The target is a quercetin dioxygenase-like cupin family protein from Roseobacteraceae, possibly a single domain of it: MTGAVVHIREADTRLDAWDDPARGRVNFRTLVDAEHGPSASIVQGIVEMRAGQVERRHHHDRPETGYVIEGEGFLLAGPDRVAIGAGDAVFVPAGLIHGWSAPDGPMRVLFTFAADRLSDVPYHWENA

The starting binder is a nanobody: EVQLVESGGGLVQAGGSLRLSCVASGIIDEDSVLAWYRQPPGNERDWVATIGRKVGNYADSVKGRFTVSRDNAKNTLYLQMNSLEPEDTATYYCWDDFRDIWGQGTLVTVSS

Backbone model:
């Protein structure tokens, strides 16, 4: 679709998941990227973390933003931990080791990357 | 340097119970997610249970049989394992998300 507005309802998106020791346990939805619609340069999705879920430490070759839609938890920022909650925004520079932790969940975070599609964003896991 | 040490493993008959402990050599942050994983012989490490400050969560294969708990005053994570089955045979590891460290494991063998 070229030249038209794309309107996505969250409820119509697929809920994907990771569940393995190297990456951790996390659920997510891709709302906007070139795989799911006519998009370029912008990936937008929602990570949904249940109680006790953790996305283990990793880094990307590009920056990432997050906005906490609901709940509370932590951004694991290198050796540190930053408490985050609904209404908070974060910026993660390229190369910065980070992870996400929801000890008592749920926590929902809108994430963005500067990329055409989510699958183009490399994940470099700290303990892979 | 904080280390995690698991204990309480051993040989048990099917249907039996064991309680595993994971003791940290330093303070466990109350905001850490603590978890149990297990590695069956010849297989990859699988998630078993996690606990945040309040709520425990379980893999489907152990739900209803295993209970995770923590005692922050003792820097200890526990796993109560009931109604054990031969497929529960594995080396059990504890994990702390904040420090991103693992224990060295404790072997549980469930005989039929």
């Amino acid at each position: 679709m070229t030249g038209a507005v794309v309107h996505i309802r969250e409820a119509d998106t697929r809920l994907d998941a990771w569940d393995d020791p190297a990456r951790g346990r996390v659920n997510f939805r891709t709302l906007v990227d070139a795989e799911h619609g006519p998009s370029a340069s912008i990936v937008q999705g929602i990570v949904e973390m249940r109680a006790g879920q953790v996305e283990r430490r990793h880094h990307h070759d590009r920056p990432e933003t997050g906005y906490v839609i609901e709940g509370e938890g932590f951004l694991l920022a290198g050796p540190d931990r930053v408490a985050i909650g609904a209404g908070d925004a974060v910026f993660v520079p390229a190369g910065l080791i980070h992870g996400w932790s929801a000890p008592d969940g749920p926590m929902r975070v809108l994430f963005t990357f500067a990329a055409d599609r989510l699958s183009d964003v490399p994940y470099h896991w700290e303990n892979a | 340097e904080v280390q995690l040490v698991e204990s309480g493993g051993g040989l048990v008959q099917a249907g039996g119970s064991l309680r595993l402990s994971c003791v940290a050599s330093g303070i466990i942050d109350e905001d850490s997610v603590l978890a149990w994983y297990r590695q069956p012989p010849g297989n990859e490490r699988d998630w078993v249970a996690t606990i945040g400050r309040k709520v425990g969560n379980y893999a489907d294969s152990v739900k209803g049989r295993f209970t995770v708990s923590r005692d922050n005053a003792k820097n200890t994570l526990y796993l109560q394992m009931n109604s054990l089955e031969p497929e529960d045979t594995a080396t059990y590891y504890c994990w702390d998300d904040f420090r991103d460290i693992w224990g060295q494991g404790t072997l549980v063998t469930v005989s039929s």

The site spans target strands, including V54, F74, R81 and S101, and loops, including A51, R56, R57, D104, E126 and N127. It offers several positively charged arginines alongside nonpolar patches. Both chains are numbered sequentially, not by an antibody scheme. The structures here are modeled, so every effect on binding is a prediction rather than a measurement.

What happens with binder edits V55->K in CDR2 and W95->Q in CDR3? The pair is predicted to be very harmful. In the starting design, binder V55 only grazes target A51 and D104, while W95 rests against target V54 and R56. The variant has no reliable modeled pose. Losing the broad tryptophan ring is a plausible cause, but the edits cannot be separated.

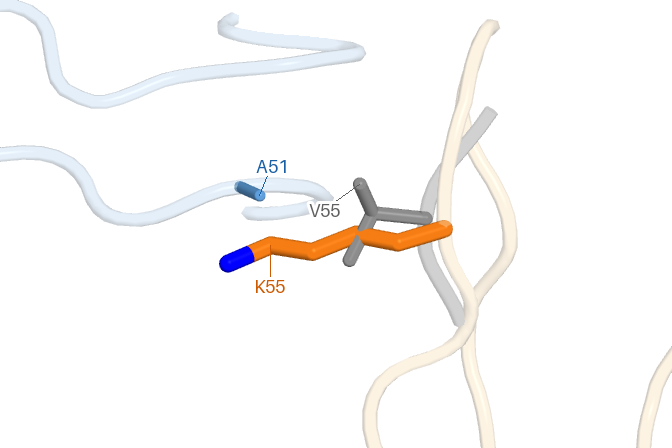
V55->K near target A51, with the variant overlaid on the earlier pose; close-ups show the old side chain in gray, the new in orange and target residues in blue. Throughout, dashed lines are the polar contacts of just the one model drawn; the text goes by what most predictions agree on, which may be fewer bonds.

What does R99->Y in the binder's CDR3 do? It is predicted to be helpful, and this variant becomes the current lead. Neither side chain holds a steady target contact. Elsewhere, binder D31 settles against target R81, and binder F98 leaves target D80. Removing a positive charge near an arginine-rich site may help, though the contacts do not establish why.

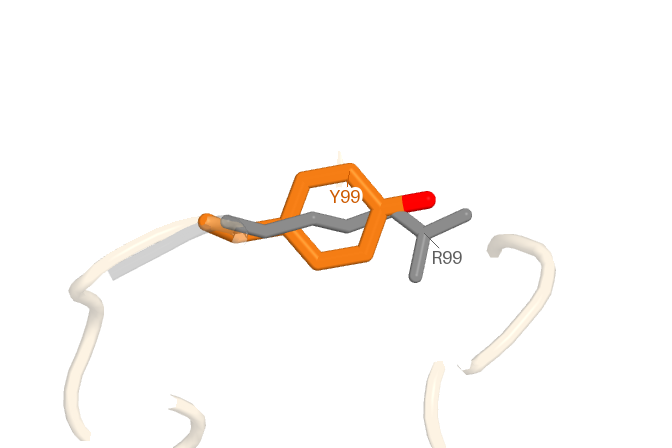
R99->Y, with no target residue near enough to draw.

How do F98->D and D100->Y fare in CDR3? Together they score far below the current lead. Binder D98 forms salt bridges with target R57 and R81, where phenylalanine lay against R81 and made a backbone hydrogen bond to R57. Binder Y100 trades a salt bridge with target R56 for packing on R56 and R57 and a hydrogen bond to the R57 backbone. Binder D97 also loses its bond to target S101. New salt bridges evidently do not guarantee a better prediction.

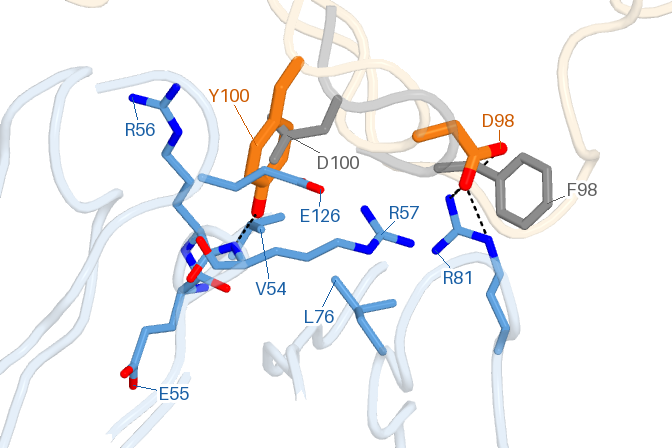
F98->D and D100->Y among target residues including R56, R57, R81 and E126.

What about Y99->L with D100->N, both in CDR3? This step scores below the current lead. Binder L99 just brushes target R57, where tyrosine had no steady partner. Binder N100 replaces the salt bridge to target R56 with hydrogen bonds to R56 and E126. These contacts look reasonable and do not explain the decline.

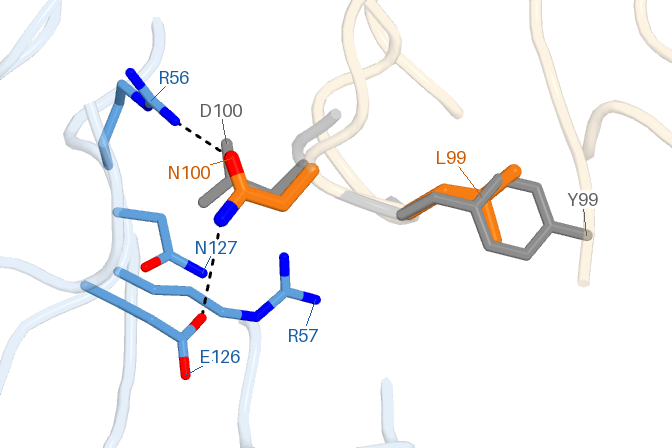
Y99->L and D100->N beside target R56, R57, E126 and N127.

And if D100->N comes with G56->A in CDR2? The combination is predicted to be helpful and becomes the current lead, retaining Y99. Binder position 56 has no steady target contact before or after. Binder N100 gives up the salt bridge but hydrogen-bonds to target R56, E126 and N127 and lies against R57. A neutral amide can both donate and accept hydrogen bonds, which may suit this mix of charges. Binder K54 and V55 also gain backbone bonds to target D104. Neither edit earns sole credit, although the preceding decline now points toward Y99->L.

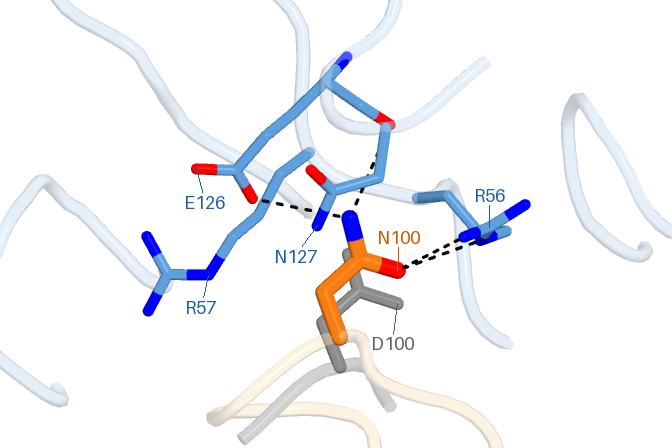
D100->N with target R56, R57, E126 and N127.

What follows from S32->A in CDR1 and N100->I in CDR3? The predicted effect is very harmful. Binder position 32 barely reaches the target as either residue. Binder I100 leans on target R56 but makes none of the asparagine's hydrogen bonds, and binder W95 loses contact with R56. The missing polar group is a likely contributor.

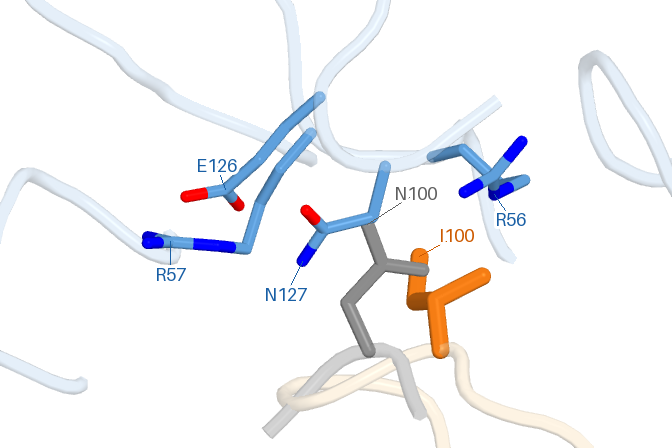
N100->I facing target R56, R57, E126 and N127.

How does the binder respond to W95->M and N100->F in CDR3? It scores far below the current lead. Binder M95 makes no steady contact where tryptophan covered target V54 and R56. Binder F100 touches target R56 and N127 without the former hydrogen bonds, and binder D97 lets go of target L76 and S101. Either edit could account for the drop.

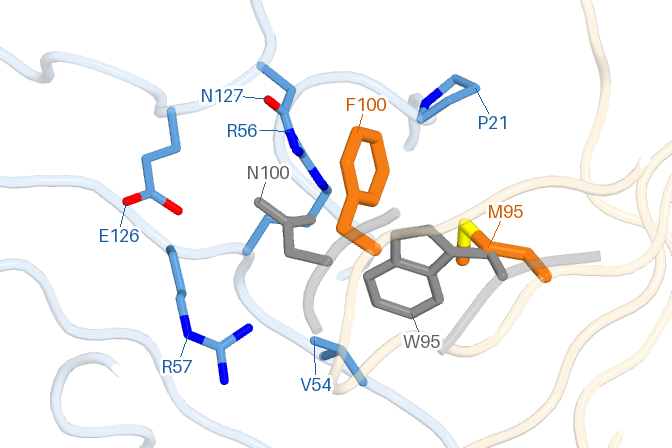
W95->M and N100->F near target V54, R56, R57, E126 and N127.

What does D97->A do alone in CDR3? This edit is predicted to be very harmful. In the current lead, binder D97 sits against target V54 and L76, forms a salt bridge with R81 and hydrogen-bonds to S101. Alanine can make neither polar interaction, and no dependable pose emerges, suggesting that the aspartate anchors the loop.

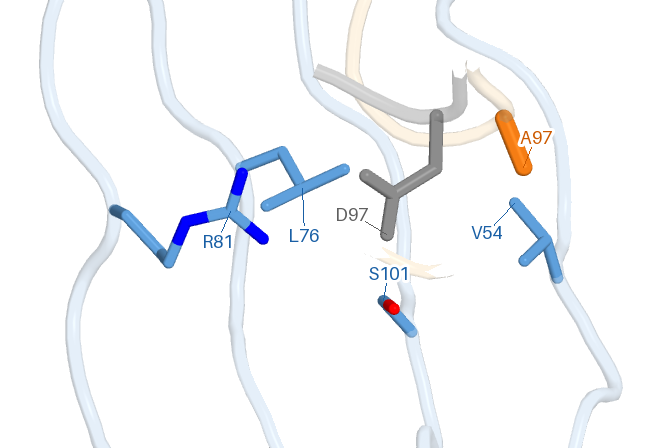
D97->A overlaid on the earlier pose, with target V54, L76, R81 and S101.

How does the aromatic swap W95->Y in CDR3 turn out? It scores far below the current lead. Binder Y95 still lies against target R56 and adds a hydrogen bond to it, but no longer reaches target V54. Binder D97 also loses target L76 and its salt bridge to R81. Tryptophan's larger ring appears to be needed to span V54 and R56, which fits the glutamine and methionine variants too.

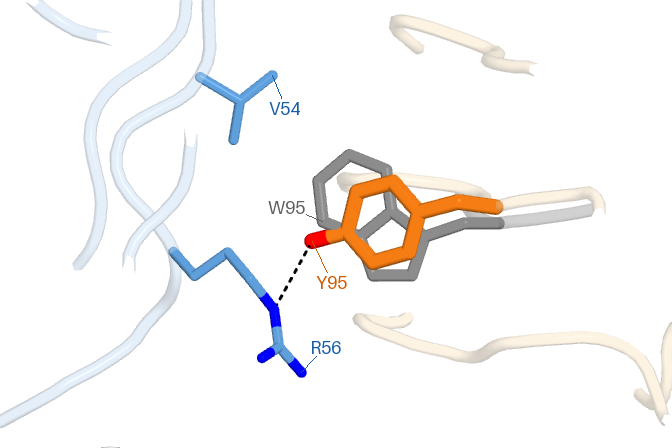
W95->Y next to target V54 and R56.

What comes of D29->I in CDR1 with N100->Q in CDR3? The prediction is that they are very harmful together. Binder I29 loses the aspartate's packing and salt bridge with target R81. Binder Q100 stays by target R56 and R57, bonding to the R57 backbone, but drops the hydrogen bonds to R56, E126 and N127. The longer amide may fit poorly, though the lost charge at 29 could matter as much.

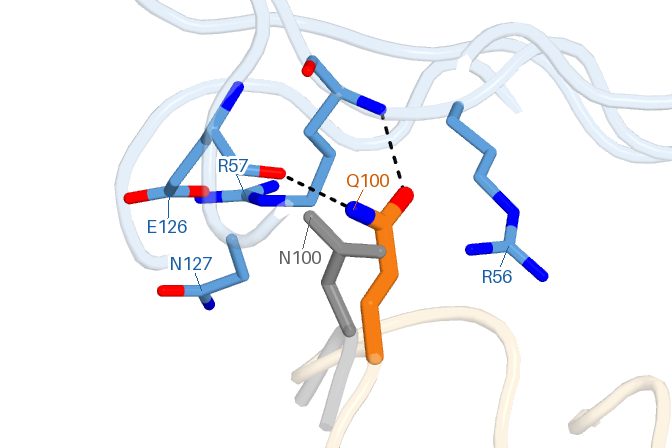
N100->Q alongside target R56, R57, E126 and N127.

Where do D29->S in CDR1 and F98->Y in CDR3 leave the design? It scores far below the current lead, with no trustworthy pose. Serine cannot reproduce binder D29's salt bridge to target R81. Tyrosine adds a hydroxyl to binder F98, a ring that lies along target P79, D80 and R81. Lost charge or crowding could be responsible.

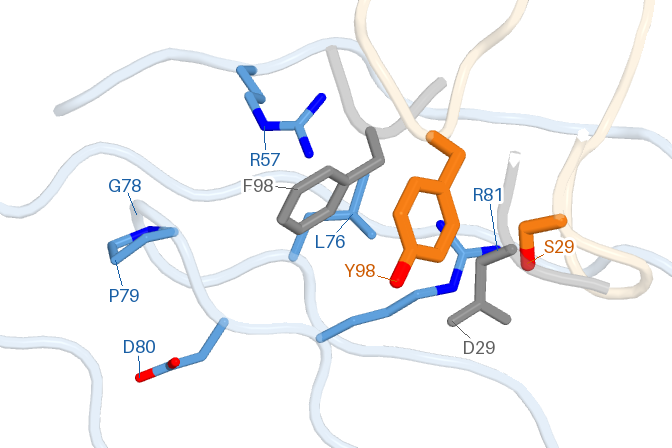
D29->S and F98->Y with target residues including R57, P79, D80 and R81.

What is the effect of D29->E by itself in CDR1? It is predicted to be very harmful. Binder E29 keeps the negative charge but hardly meets target R81, so the salt bridge disappears. Together with the isoleucine and serine variants, this suggests that the position needs both aspartate's charge and its shorter reach.

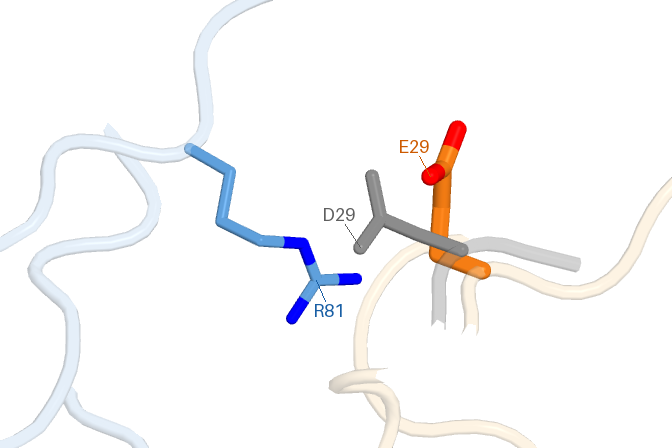
D29->E beside target R81.

How do D31->H in CDR1 and N100->V in CDR3 compare? They score below the current lead. Binder H31 rests on target F74, as the aspartate did. Binder V100 stays in contact with target R56, E126 and N127 but loses the hydrogen bonds, the more visible cost. The drop is milder than in the step with isoleucine at 100, though the partner edits differ.

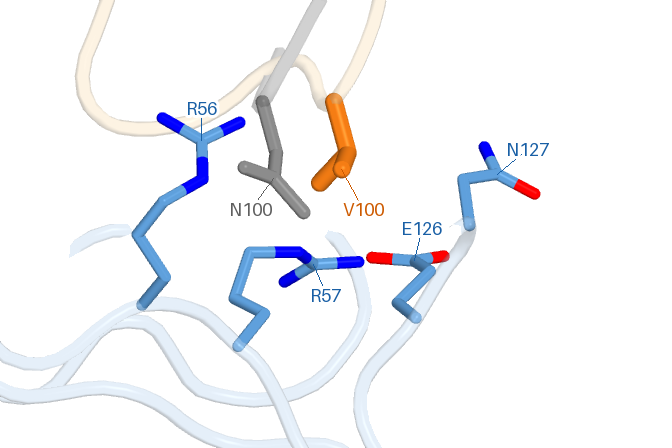
N100->V amid target R56, R57, E126 and N127.

What if those binder positions take D31->M and N100->L? This step is predicted to be very harmful and yields no convincing pose. Methionine replaces the aspartate lying on target F74, while leucine removes the amide that bonds to target R56, E126 and N127. The outcome again fits a preference for asparagine at 100, without isolating it.

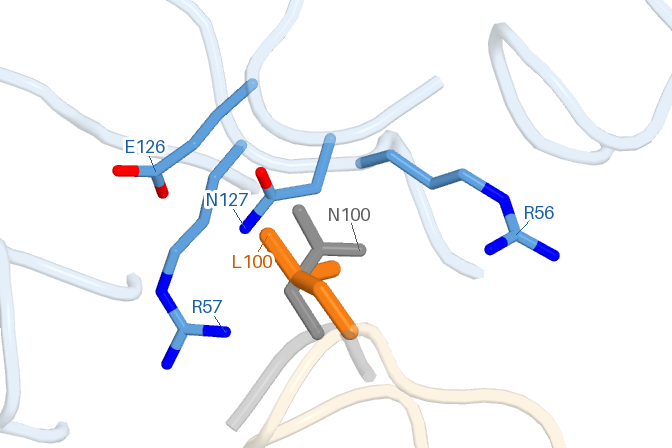
N100->L shown with target R56, R57, E126 and N127.

What do V33->G in CDR1 and N57->E in CDR2 bring? The variant scores far below the current lead. Binder V33 fits against target G52, V54 and P103, whereas glycine only skims P103. Binder E57 touches target A51 but lacks the asparagine's hydrogen bond to its backbone. Binder D97 also loses its salt bridge with target R81. An unfilled nonpolar patch and a missing hydrogen-bond donor may both contribute.

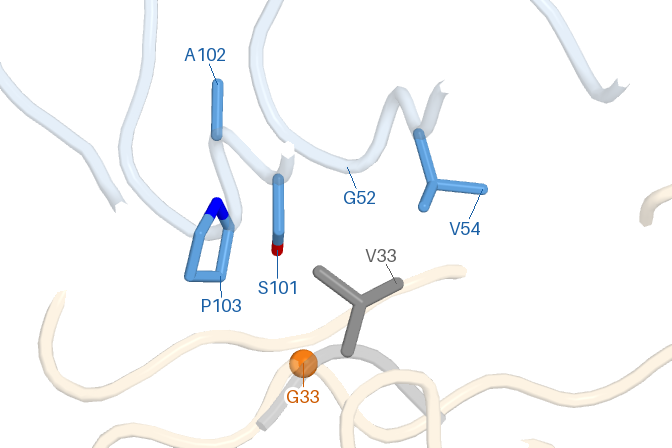
V33->G near target G52, V54 and P103.

What does D97->F do in CDR3? It is predicted to be very harmful, leaving no reliable pose. A phenyl ring might seem suited to target V54 and L76, but it cannot replace binder D97's bonds to target R81 and S101. Since both small and large nonpolar residues fare badly here, the carboxylate is probably what matters.

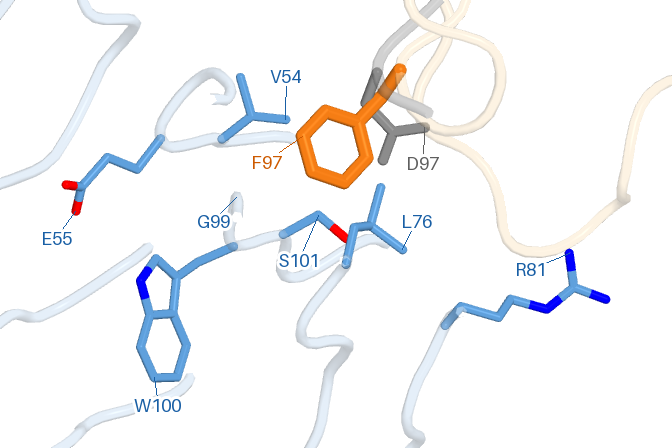
D97->F surrounded by target residues including V54, L76, R81 and S101.

The best design carries R99->Y, G56->A and D100->N, scores far above the start and has a confidently predicted interface: EVQLVESGGGLVQAGGSLRLSCVASGIIDEDSVLAWYRQPPGNERDWVATIGRKVANYADSVKGRFTVSRDNAKNTLYLQMNSLEPEDTATYYCWDDFYNIWGQGTLVTVSS

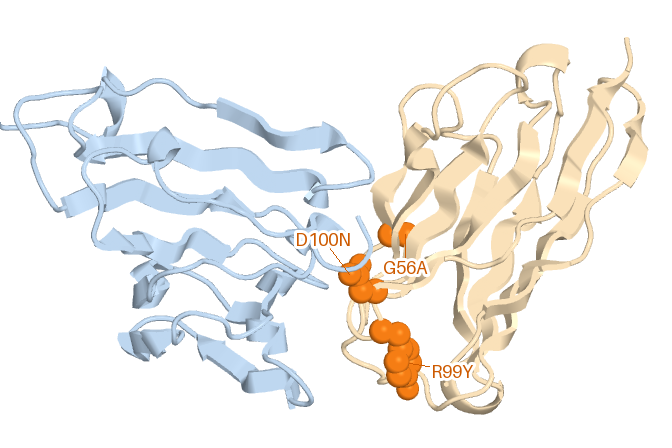
The whole final complex, with the target in pale blue, the binder in pale orange and side chains that differ from the start as orange spheres.

For this target, the predictions favor aspartates at binder 29 and 97 to pair with target R81, with D97 also bonding to target S101, and tryptophan at binder 95 to cover target V54 and R56. Single edits support all three choices. They also favor tyrosine over arginine at binder 99, despite no steady contact.

Evidence from paired edits is less direct. It favors asparagine at binder 100 for target R56, E126 and N127, alongside alanine at binder 56. It also supports keeping binder F98 along target P79 to R81, binder V33 on target G52, V54 and P103, binder N57 at the target A51 backbone, and binder D31 on target F74.

The predictions argue against neutralizing or lengthening binder D29, shrinking W95, or putting nonpolar side chains at 97 or 100. Matching charge or aromatic character is not enough here, because the favored side chains also have the right size and reach.